# Editing an antibody Fv against an eL8/eL30/eS12/Gadd45 domain protein

Target sequence: MAKKKQVLEGISFKLPLAIKTGKYAVGYRQTLRLLRKNEVKYLVVAANFPSVLRKKLEYYSALLGDLPLTIYSGNNNELAKLCEFKHRASVVSILDEGEADLLGIQG

Starting Fv: VH: QVQLQQPGTELVNPGASLKMSCKTSGYTFTSLNIHWVKQTPGQGLEWIGAIIPANGDTSYSQKFKGKATLTTDTSSSTAYMQLSSLTSEDSAVYYCARLKRGKLDYWGQGTSVTVSS VL: QIVLTQSPSSLAVSVGEKVTLSCKSSQSLLLSDLGMNILAWYQQKSGRSPKLLLHWADIRASGVPDRFTGSGSGTDFTLTISSVKAEDLAVYYCQQYDVEESTFGGGTKLEIK

Predicted structure:
Amino acid sequence: MAKKKQVLEGISFKLPLAIKTGKYAVGYRQTLRLLRKNEVKYLVVAANFPSVLRKKLEYYSALLGDLPLTIYSGNNNELAKLCEFKHRASVVSILDEGEADLLGIQG
Amino acid sequence: QVQLQQPGTELVNPGASLKMSCKTSGYTFTSLNIHWVKQTPGQGLEWIGAIIPANGDTSYSQKFKGKATLTTDTSSSTAYMQLSSLTSEDSAVYYCARLKRGKLDYWGQGTSVTVSS
Amino acid sequence: QIVLTQSPSSLAVSVGEKVTLSCKSSQSLLLSDLGMNILAWYQQKSGRSPKLLLHWADIRASGVPDRFTGSGSGTDFTLTISSVKAEDLAVYYCQQYDVEESTFGGGTKLEIK
Repeated sequence: MAKKKQVLEGISFKLPLAIKTGKYAVGYRQTLRLLRKNEVKYLVVAANFPSVLRKKLEYYSALLGDLPLTIYSGNNNELAKLCEFKHRASVVSILDEGEADLLGIQG
Repeated sequence: QVQLQQPGTELVNPGASLKMSCKTSGYTFTSLNIHWVKQTPGQGLEWIGAIIPANGDTSYSQKFKGKATLTTDTSSSTAYMQLSSLTSEDSAVYYCARLKRGKLDYWGQGTSVTVSS
Repeated sequence: QIVLTQSPSSLAVSVGEKVTLSCKSSQSLLLSDLGMNILAWYQQKSGRSPKLLLHWADIRASGVPDRFTGSGSGTDFTLTISSVKAEDLAVYYCQQYDVEESTFGGGTKLEIK
């Protein structure tokens, strides 16, 4: 059970696939713009993202009907490396998960 | 087609507890929160609280802490509200409604509770 | 707790008249970084459950006629019915839907002469 659950839930596994096959945006200000348009389907934040701003995103997620939000275990450098971004990334918004099943992380 | 089904009428004795149901269909139960609202004749709507079916987390209006208890059964896609220590002031219509994107977009038909005095 | 005050408490109008309903909040409902207000309007006809009319203060829910418009920001909000129809007989409620605790206004009863 735990072994199968880990295979199905890995954000480190699913996020790069969503980036490669879907639509995304990077950055807190971009995330706010997309939240206003109701276009965000999933949020990922780096572990070192400022807690005040993370709490705001958690609040907006709840207002929008529990928009999924995951705190990645790595910092903004490690999140960027995971996603193969050129620059550090503290917030990644997923607009289209593509071939990834990010909602399957819920569990 | 989204539906929230509630029992129509409950008659209860003072001092008893009542657990009422809100059976959902037409959407994924665990994906959206359920809110509960009290309506007294002539008094309007009062928010009681909300529950997140995915994890069971609840929030309550201060007025209803200790009076209402919200639970869910995900296997039956049903939300429940239990009212304790009933008095005539608890006689009201009680609605469940789902929250989607900041709005209570679908409501049950309401359960009319009468506490005989 | 955020208090919502609706006025008038009731009014009677003729079909075709313009109606303006007020909802005032004890605290600002504006999420300044999003530019959105956490306020909704509901219509409740006798014997029925409430029906969502507007959310985010001014965005009509699906299927709601254009004669219903919302305006205002911060603490003062208005629901306008541009040309009342007989079917608009109802009580109208505003709601603030903060995540931690939601509250409703006392309602405005609209009657048709």

The target is a ribosomal protein eL8/eL30/eS12/Gadd45 domain-containing protein from Opisthokonta. Binder residues carry H: for the heavy chain or L: for the light chain, and target residues have no prefix. Numbering is sequential along each chain.

At the start, the light chain covers a helical surface formed by Leu32, Arg36, Tyr59, Tyr60, Ala62 and Leu63. The heavy chain reaches the Leu63 backbone and the loop residues Asn38 and Asp66. All structures and binding effects here are computed, not measured.

## Candidate 1: H:Arg101 to Met

Consider H:Arg101 to Met in CDR-H3, where the arginine lies against Asn38 and hydrogen-bonds to it. Relative to the baseline, the best design so far, predicted affinity is about the same. Methionine keeps the packing without the hydrogen bond, suggesting that this bond adds little in the starting pose. The edit is not kept.

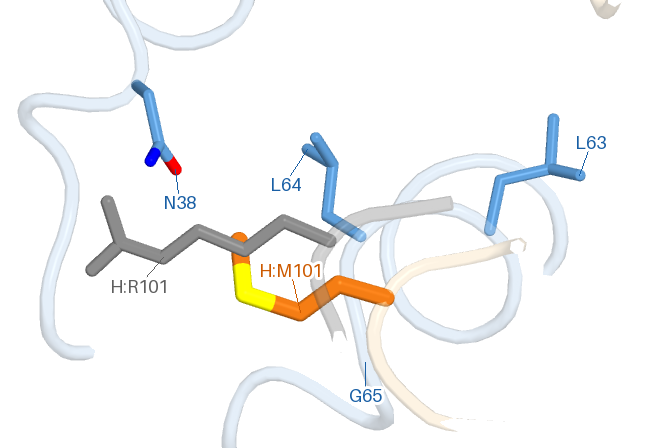
H:Arg101 to Met near Asn38, Leu63, Leu64 and Gly65, with the old side chain gray, the new one orange and target residues blue. Only one of the repeated predictions is pictured each time, with dashes for its possible hydrogen bonds; a bond that most other predictions lack is treated as absent in the text.

## Candidate 2: L:Leu34 to Glu

L:Leu34 in CDR-L1 rests on Leu32 and Tyr60. Relative to the baseline, glutamate here greatly weakens the modelled association. No reliable pose emerges, plausibly because a charge is costly to bury against these hydrophobic side chains. Leucine stays.

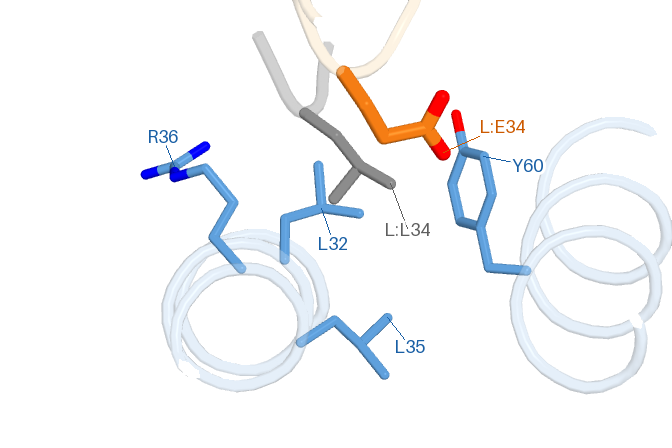
L:Leu34 to Glu, overlaid on the baseline pose, with Leu32, Leu35, Arg36 and Tyr60.

## Candidate 3: L:Gly35 to Gln

L:Gly35 in CDR-L1 has no lasting contact with the target. If it becomes glutamine, predicted binding stays roughly level. The new side chain finds no steady partner either, which probably explains the indifference. The baseline is unchanged.

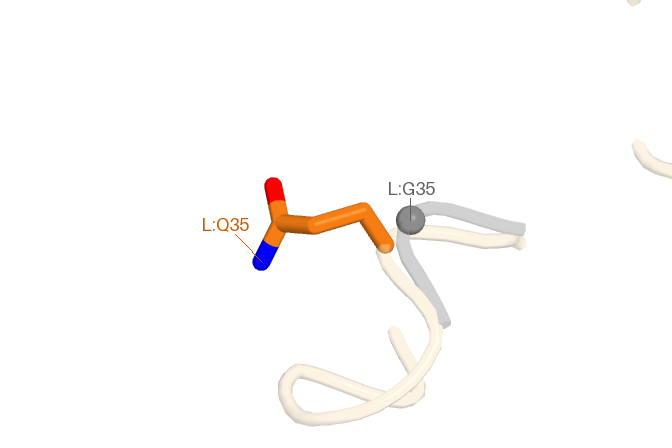
L:Gly35 to Gln, with no target residue near enough to draw.

## Candidate 4: L:Val99 to Pro

The edit is L:Val99 to Pro, at a CDR-L3 position touching Tyr59, Ala62 and Leu63. Predicted affinity rises, and this becomes the baseline.

Proline touches the same residues, while the hydrogen bonds from H:Arg101 to Asn38 and from H:Gly102 to Leu63 disappear. The contacts do not explain the gain, though the ring may hold the loop in a suitable shape.

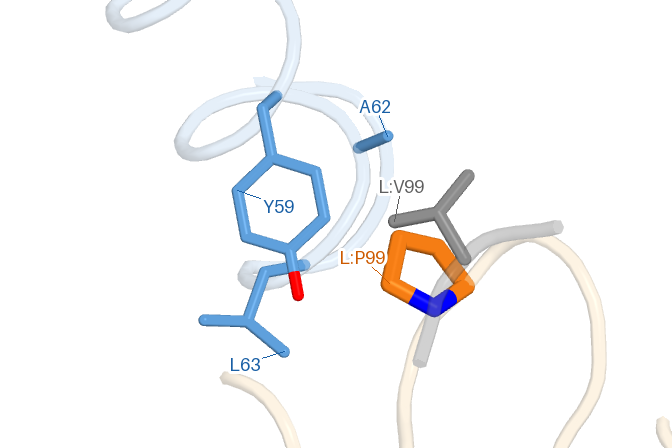
L:Val99 to Pro beside Tyr59, Ala62 and Leu63.

## Candidate 5: L:Ile38 to Thr

Consider L:Ile38 to Thr in CDR-L1, where isoleucine leans on Leu63. Computed affinity falls far below the baseline, and the edit is dropped. The complex has no dependable pose. Threonine is smaller and more polar, so it probably covers Leu63 poorly.

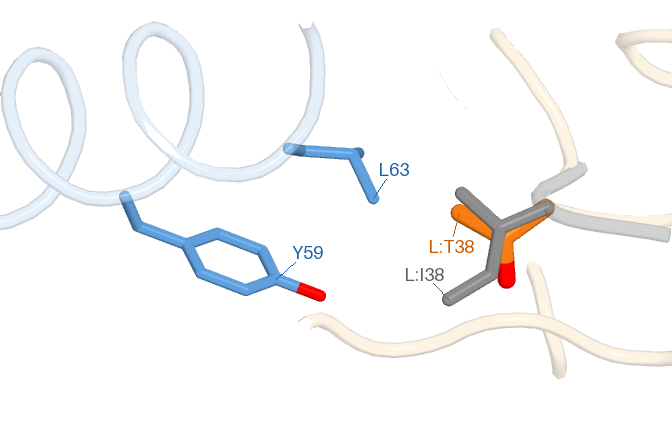
L:Ile38 to Thr with Tyr59 and Leu63.

## Candidate 6: H:Asn33 to Ser, H:Gly102 to Phe

H:Asn33 in CDR-H1 hydrogen-bonds to Asp66, and H:Gly102 in CDR-H3 grazes Leu63 and Leu64. Changing them to serine and phenylalanine sharply weakens the predicted association, so neither edit is kept.

Serine loses hold of Asp66, and phenylalanine sits against Leu63. The missing bond, the added bulk or both could be responsible.

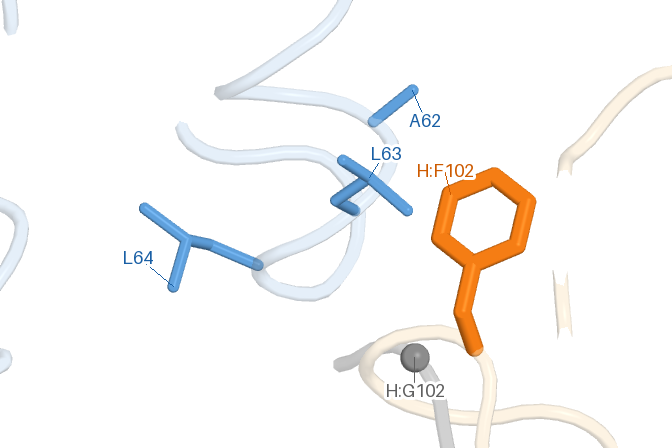
H:Gly102 to Phe with Ala62, Leu63 and Leu64, the earlier binder overlaid on the new pose.

## Candidate 7: H:Leu32 to His, L:Tyr97 to Leu

H:Leu32 in CDR-H1 has no stable target contact, while L:Tyr97 in CDR-L3 presses on Leu63. If they become histidine and leucine, predicted binding goes up. Both edits enter the baseline.

H:His32 lies against Asp66, and L:Leu97 only brushes Leu63. H:Asn33 loses its bond to Asp66, but H:Arg101 gains hydrogen bonds to Asn38 and the Val40 backbone, plus a main-chain bond with Leu64. Better seating of CDR-H3 may explain the gain, which cannot be assigned to either edit alone.

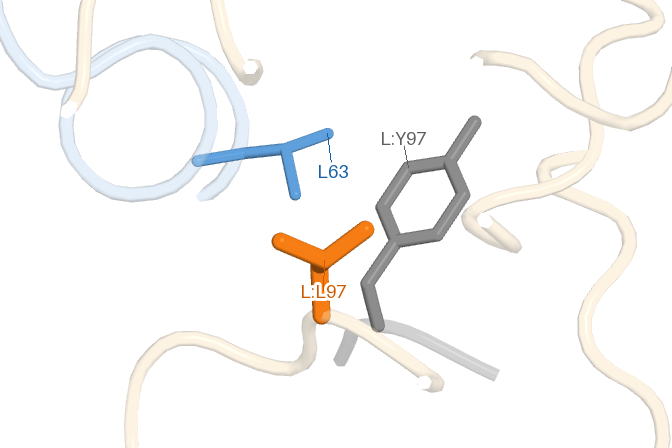
L:Tyr97 to Leu beside Leu63.

## Candidate 8: H:Thr30 to Ile, H:Ala54 to Leu

Isoleucine replaces H:Thr30, which has no steady partner in CDR-H1, and leucine replaces H:Ala54, which skims Gln106 from CDR-H2. Modelled affinity holds about steady, and the baseline stands.

H:Ile30 meets Leu103 and H:Leu54 meets Pro68. H:Asn33 gains a main-chain bond with Gly65, and H:Leu99 settles on Leu64 and Gly65, while L:Met36 leaves Arg36. The extra contacts may be weak, or offset by that loss.

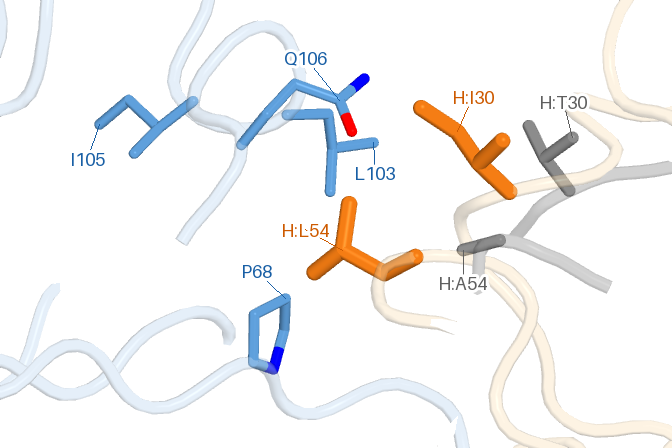
H:Ala54 to Leu and H:Thr30 to Ile with Pro68, Leu103, Ile105 and Gln106.

## Candidate 9: H:Arg101 to His, L:Asp33 to Phe, L:Leu34 to Val, L:Asp98 to Asn

Consider these edits together. H:Arg101 hydrogen-bonds to Asn38, Val40 and Leu64 and forms a salt bridge with Asp66. In CDR-L1, L:Asp33 pairs with Lys56 and bonds to Tyr60 and Arg36, while L:Leu34 touches Leu32, Leu35, Arg36 and Tyr60. L:Asp98 in CDR-L3 hydrogen-bonds to Tyr59.

Predicted affinity is greatly lowered, and the set is discarded. No trustworthy pose remains. Removing the charges behind both salt bridges is a plausible cause, but the edits cannot be separated.

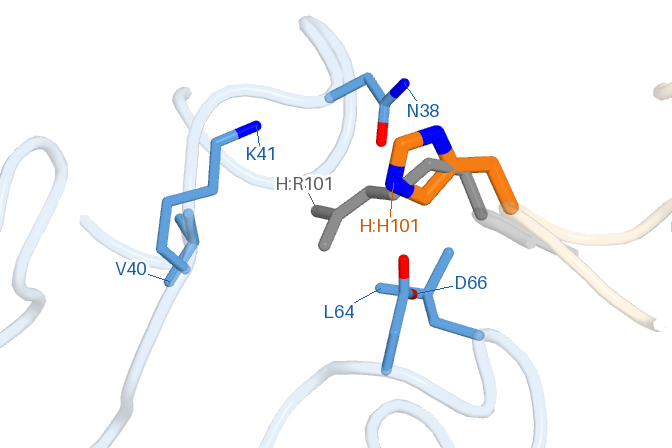
H:Arg101 to His, overlaid on the baseline pose, with Asn38, Val40, Lys41, Leu64 and Asp66.

## Candidate 10: L:Ser102 to Pro

L:Ser102 in CDR-L3 makes no persistent target contact. Relative to the baseline, proline here severely weakens the computed association, so serine stays.

Proline does not engage the target either, yet the heavy chain's contacts shift. H:Asn33 and H:Ile52 replace H:His32 at Asp66, and H:Arg101 loses its main-chain bonds to Leu64 and Asp66. Proline may distort CDR-L3 and disturb the neighbouring heavy-chain loops.

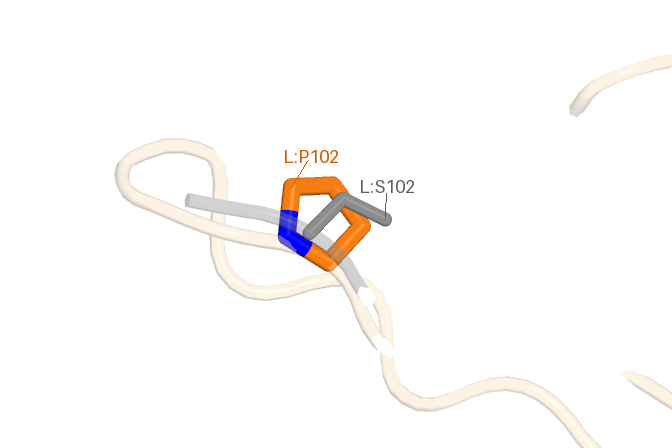
L:Ser102 to Pro, with no target residue within drawing range.

## Candidate 11: H:Gly102 to Phe

H:Gly102 now shares a main-chain hydrogen bond with Leu64. If it alone becomes phenylalanine, predicted binding goes down steeply. No convincing pose forms, suggesting too little room for a ring where the backbones meet. The same edit may have contributed to the loss in candidate 6. Glycine is retained.

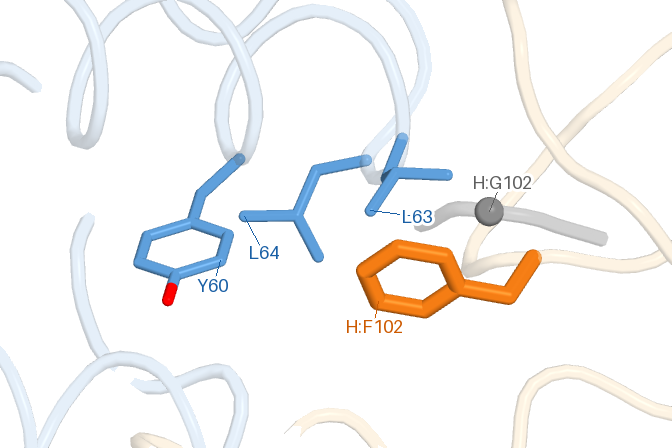
H:Gly102 to Phe with Tyr60, Leu63 and Leu64.

## Candidate 12: H:Arg101 to Ile, L:Ile38 to Leu

Isoleucine replaces H:Arg101, with its bonds to Asn38, Val40, Leu64 and Asp66, and leucine replaces L:Ile38 against Leu63. Expected affinity falls a long way, and neither edit is kept.

The pose is uncertain. Isoleucine cannot supply arginine's polar side-chain contacts, and leucine's different branching may fit Leu63 less well. Either could account for the loss.

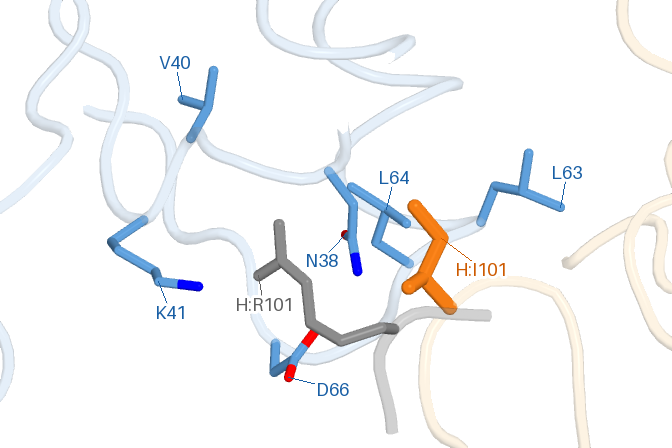
H:Arg101 to Ile, overlaid on the baseline pose, with Asn38, Val40, Lys41, Leu63, Leu64 and Asp66.

## Candidate 13: H:Gly102 to Glu

Consider glutamate in place of H:Gly102, the main-chain partner of Leu64. Modelled affinity is much lower than the baseline's, and the edit is dropped.

Glutamate lies against Leu63, and both it and H:Arg101 lack the main-chain bonds to Leu64, although the arginine now packs there. H:Asn33 and H:Ile52 replace H:His32 at Asp66. As with phenylalanine, a side chain here seems to prevent close backbone pairing.

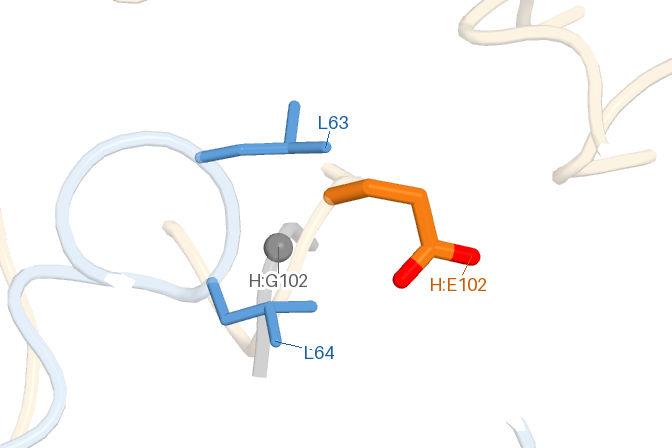
H:Gly102 to Glu beside Leu63 and Leu64.

## Candidate 14: L:Asp98 to Leu

L:Asp98 hydrogen-bonds to Tyr59. Relative to the baseline, leucine here greatly weakens the predicted association. It makes only glancing contact with Tyr59, and L:Leu31 also loses that ring. The aspartate's bond probably helps position the tyrosine for packing. Aspartate stays.

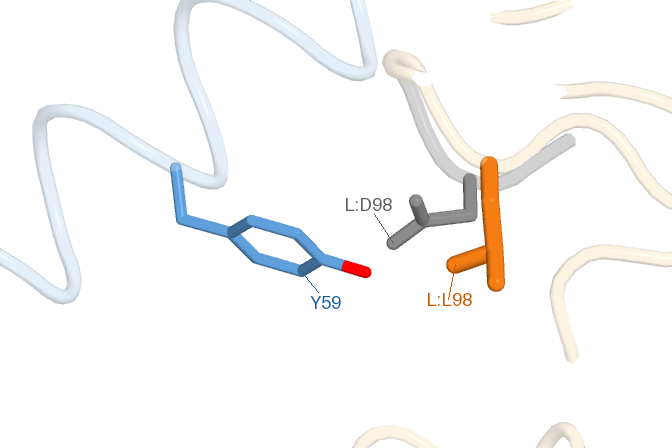
L:Asp98 to Leu beside Tyr59.

## Candidate 15: H:Thr30 to Ile, H:Ser31 to Gly, L:Gly35 to Gln, L:Met36 to Lys

In CDR-H1, H:Thr30 has no steady contact and H:Ser31 brushes Gly65 and Asp66. In CDR-L1, L:Gly35 lacks a regular partner and L:Met36 rests on Arg36. If all four edits are made, predicted binding goes up, and they are carried forward.

H:Ile30 reaches Gln106, and H:Gly31 grazes Gly65, Asp66 and Leu103. L:Gln35 and L:Lys36 both lie against Arg36, with the lysine hydrogen-bonding to its backbone. H:Asn33 and H:Leu99 gain the contacts seen in candidate 8. Meanwhile L:Leu31 leaves Tyr60, and L:Leu34 leaves Leu32 and Arg36.

The lysine's bond or the glycine's flexibility may matter, since the other two edits appeared earlier without benefit. Those backgrounds differed, however, so no single edit earns the credit.

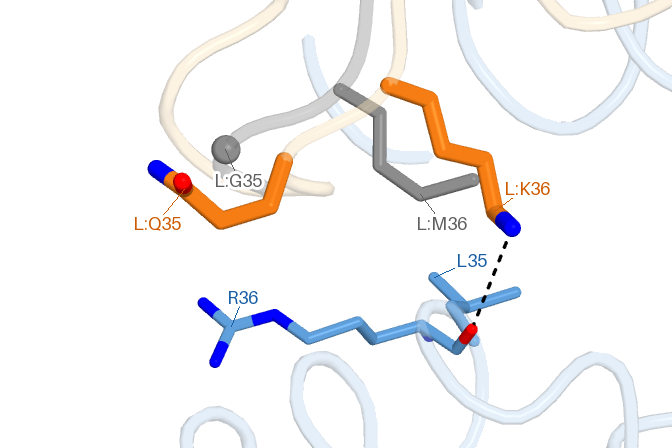
L:Met36 to Lys and L:Gly35 to Gln with Leu35 and Arg36.

## The resulting design

Candidate 15 is the best overall, with a confidently modelled interface and predicted binding far better than at the start. It carries H:Thr30 to Ile, H:Ser31 to Gly, H:Leu32 to His, L:Gly35 to Gln, L:Met36 to Lys, L:Tyr97 to Leu and L:Val99 to Pro.

Final Fv: VH: QVQLQQPGTELVNPGASLKMSCKTSGYTFIGHNIHWVKQTPGQGLEWIGAIIPANGDTSYSQKFKGKATLTTDTSSSTAYMQLSSLTSEDSAVYYCARLKRGKLDYWGQGTSVTVSS VL: QIVLTQSPSSLAVSVGEKVTLSCKSSQSLLLSDLQKNILAWYQQKSGRSPKLLLHWADIRASGVPDRFTGSGSGTDFTLTISSVKAEDLAVYYCQQLDPEESTFGGGTKLEIK

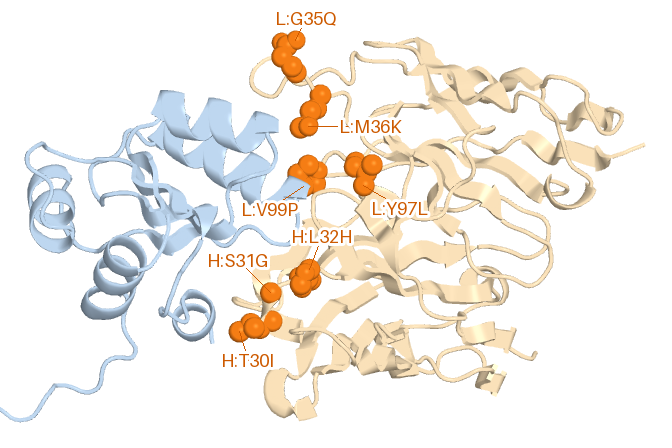
The whole final complex, with the target pale blue, the binder pale orange and side chains that differ from the start as orange spheres.

## What this target wants

On the helical surface, the predictions favor hydrophobic side chains: L:Leu34 at Tyr60, L:Ile38 at Leu63, and L:Pro99 across Tyr59, Ala62 and Leu63. Beside them they favor a hydrogen-bond partner for Tyr59, supplied by L:Asp98. The best model also pairs L:Asp33 with Lys56 and L:Lys36 with the Arg36 backbone, though neither is tested alone.

Along Leu64 to Asp66, the predictions favor close backbone pairing, with glycine at H:102. Arginine appears to suit H:101 once it links Asn38, Val40 and Asp66, although methionine is tolerated in the starting pose.

They disfavor an acid at L:34, a small polar residue at L:38, bulk at H:102, a hydrophobic replacement for L:Asp98, and proline at L:102, even though that position has no steady contact with the target.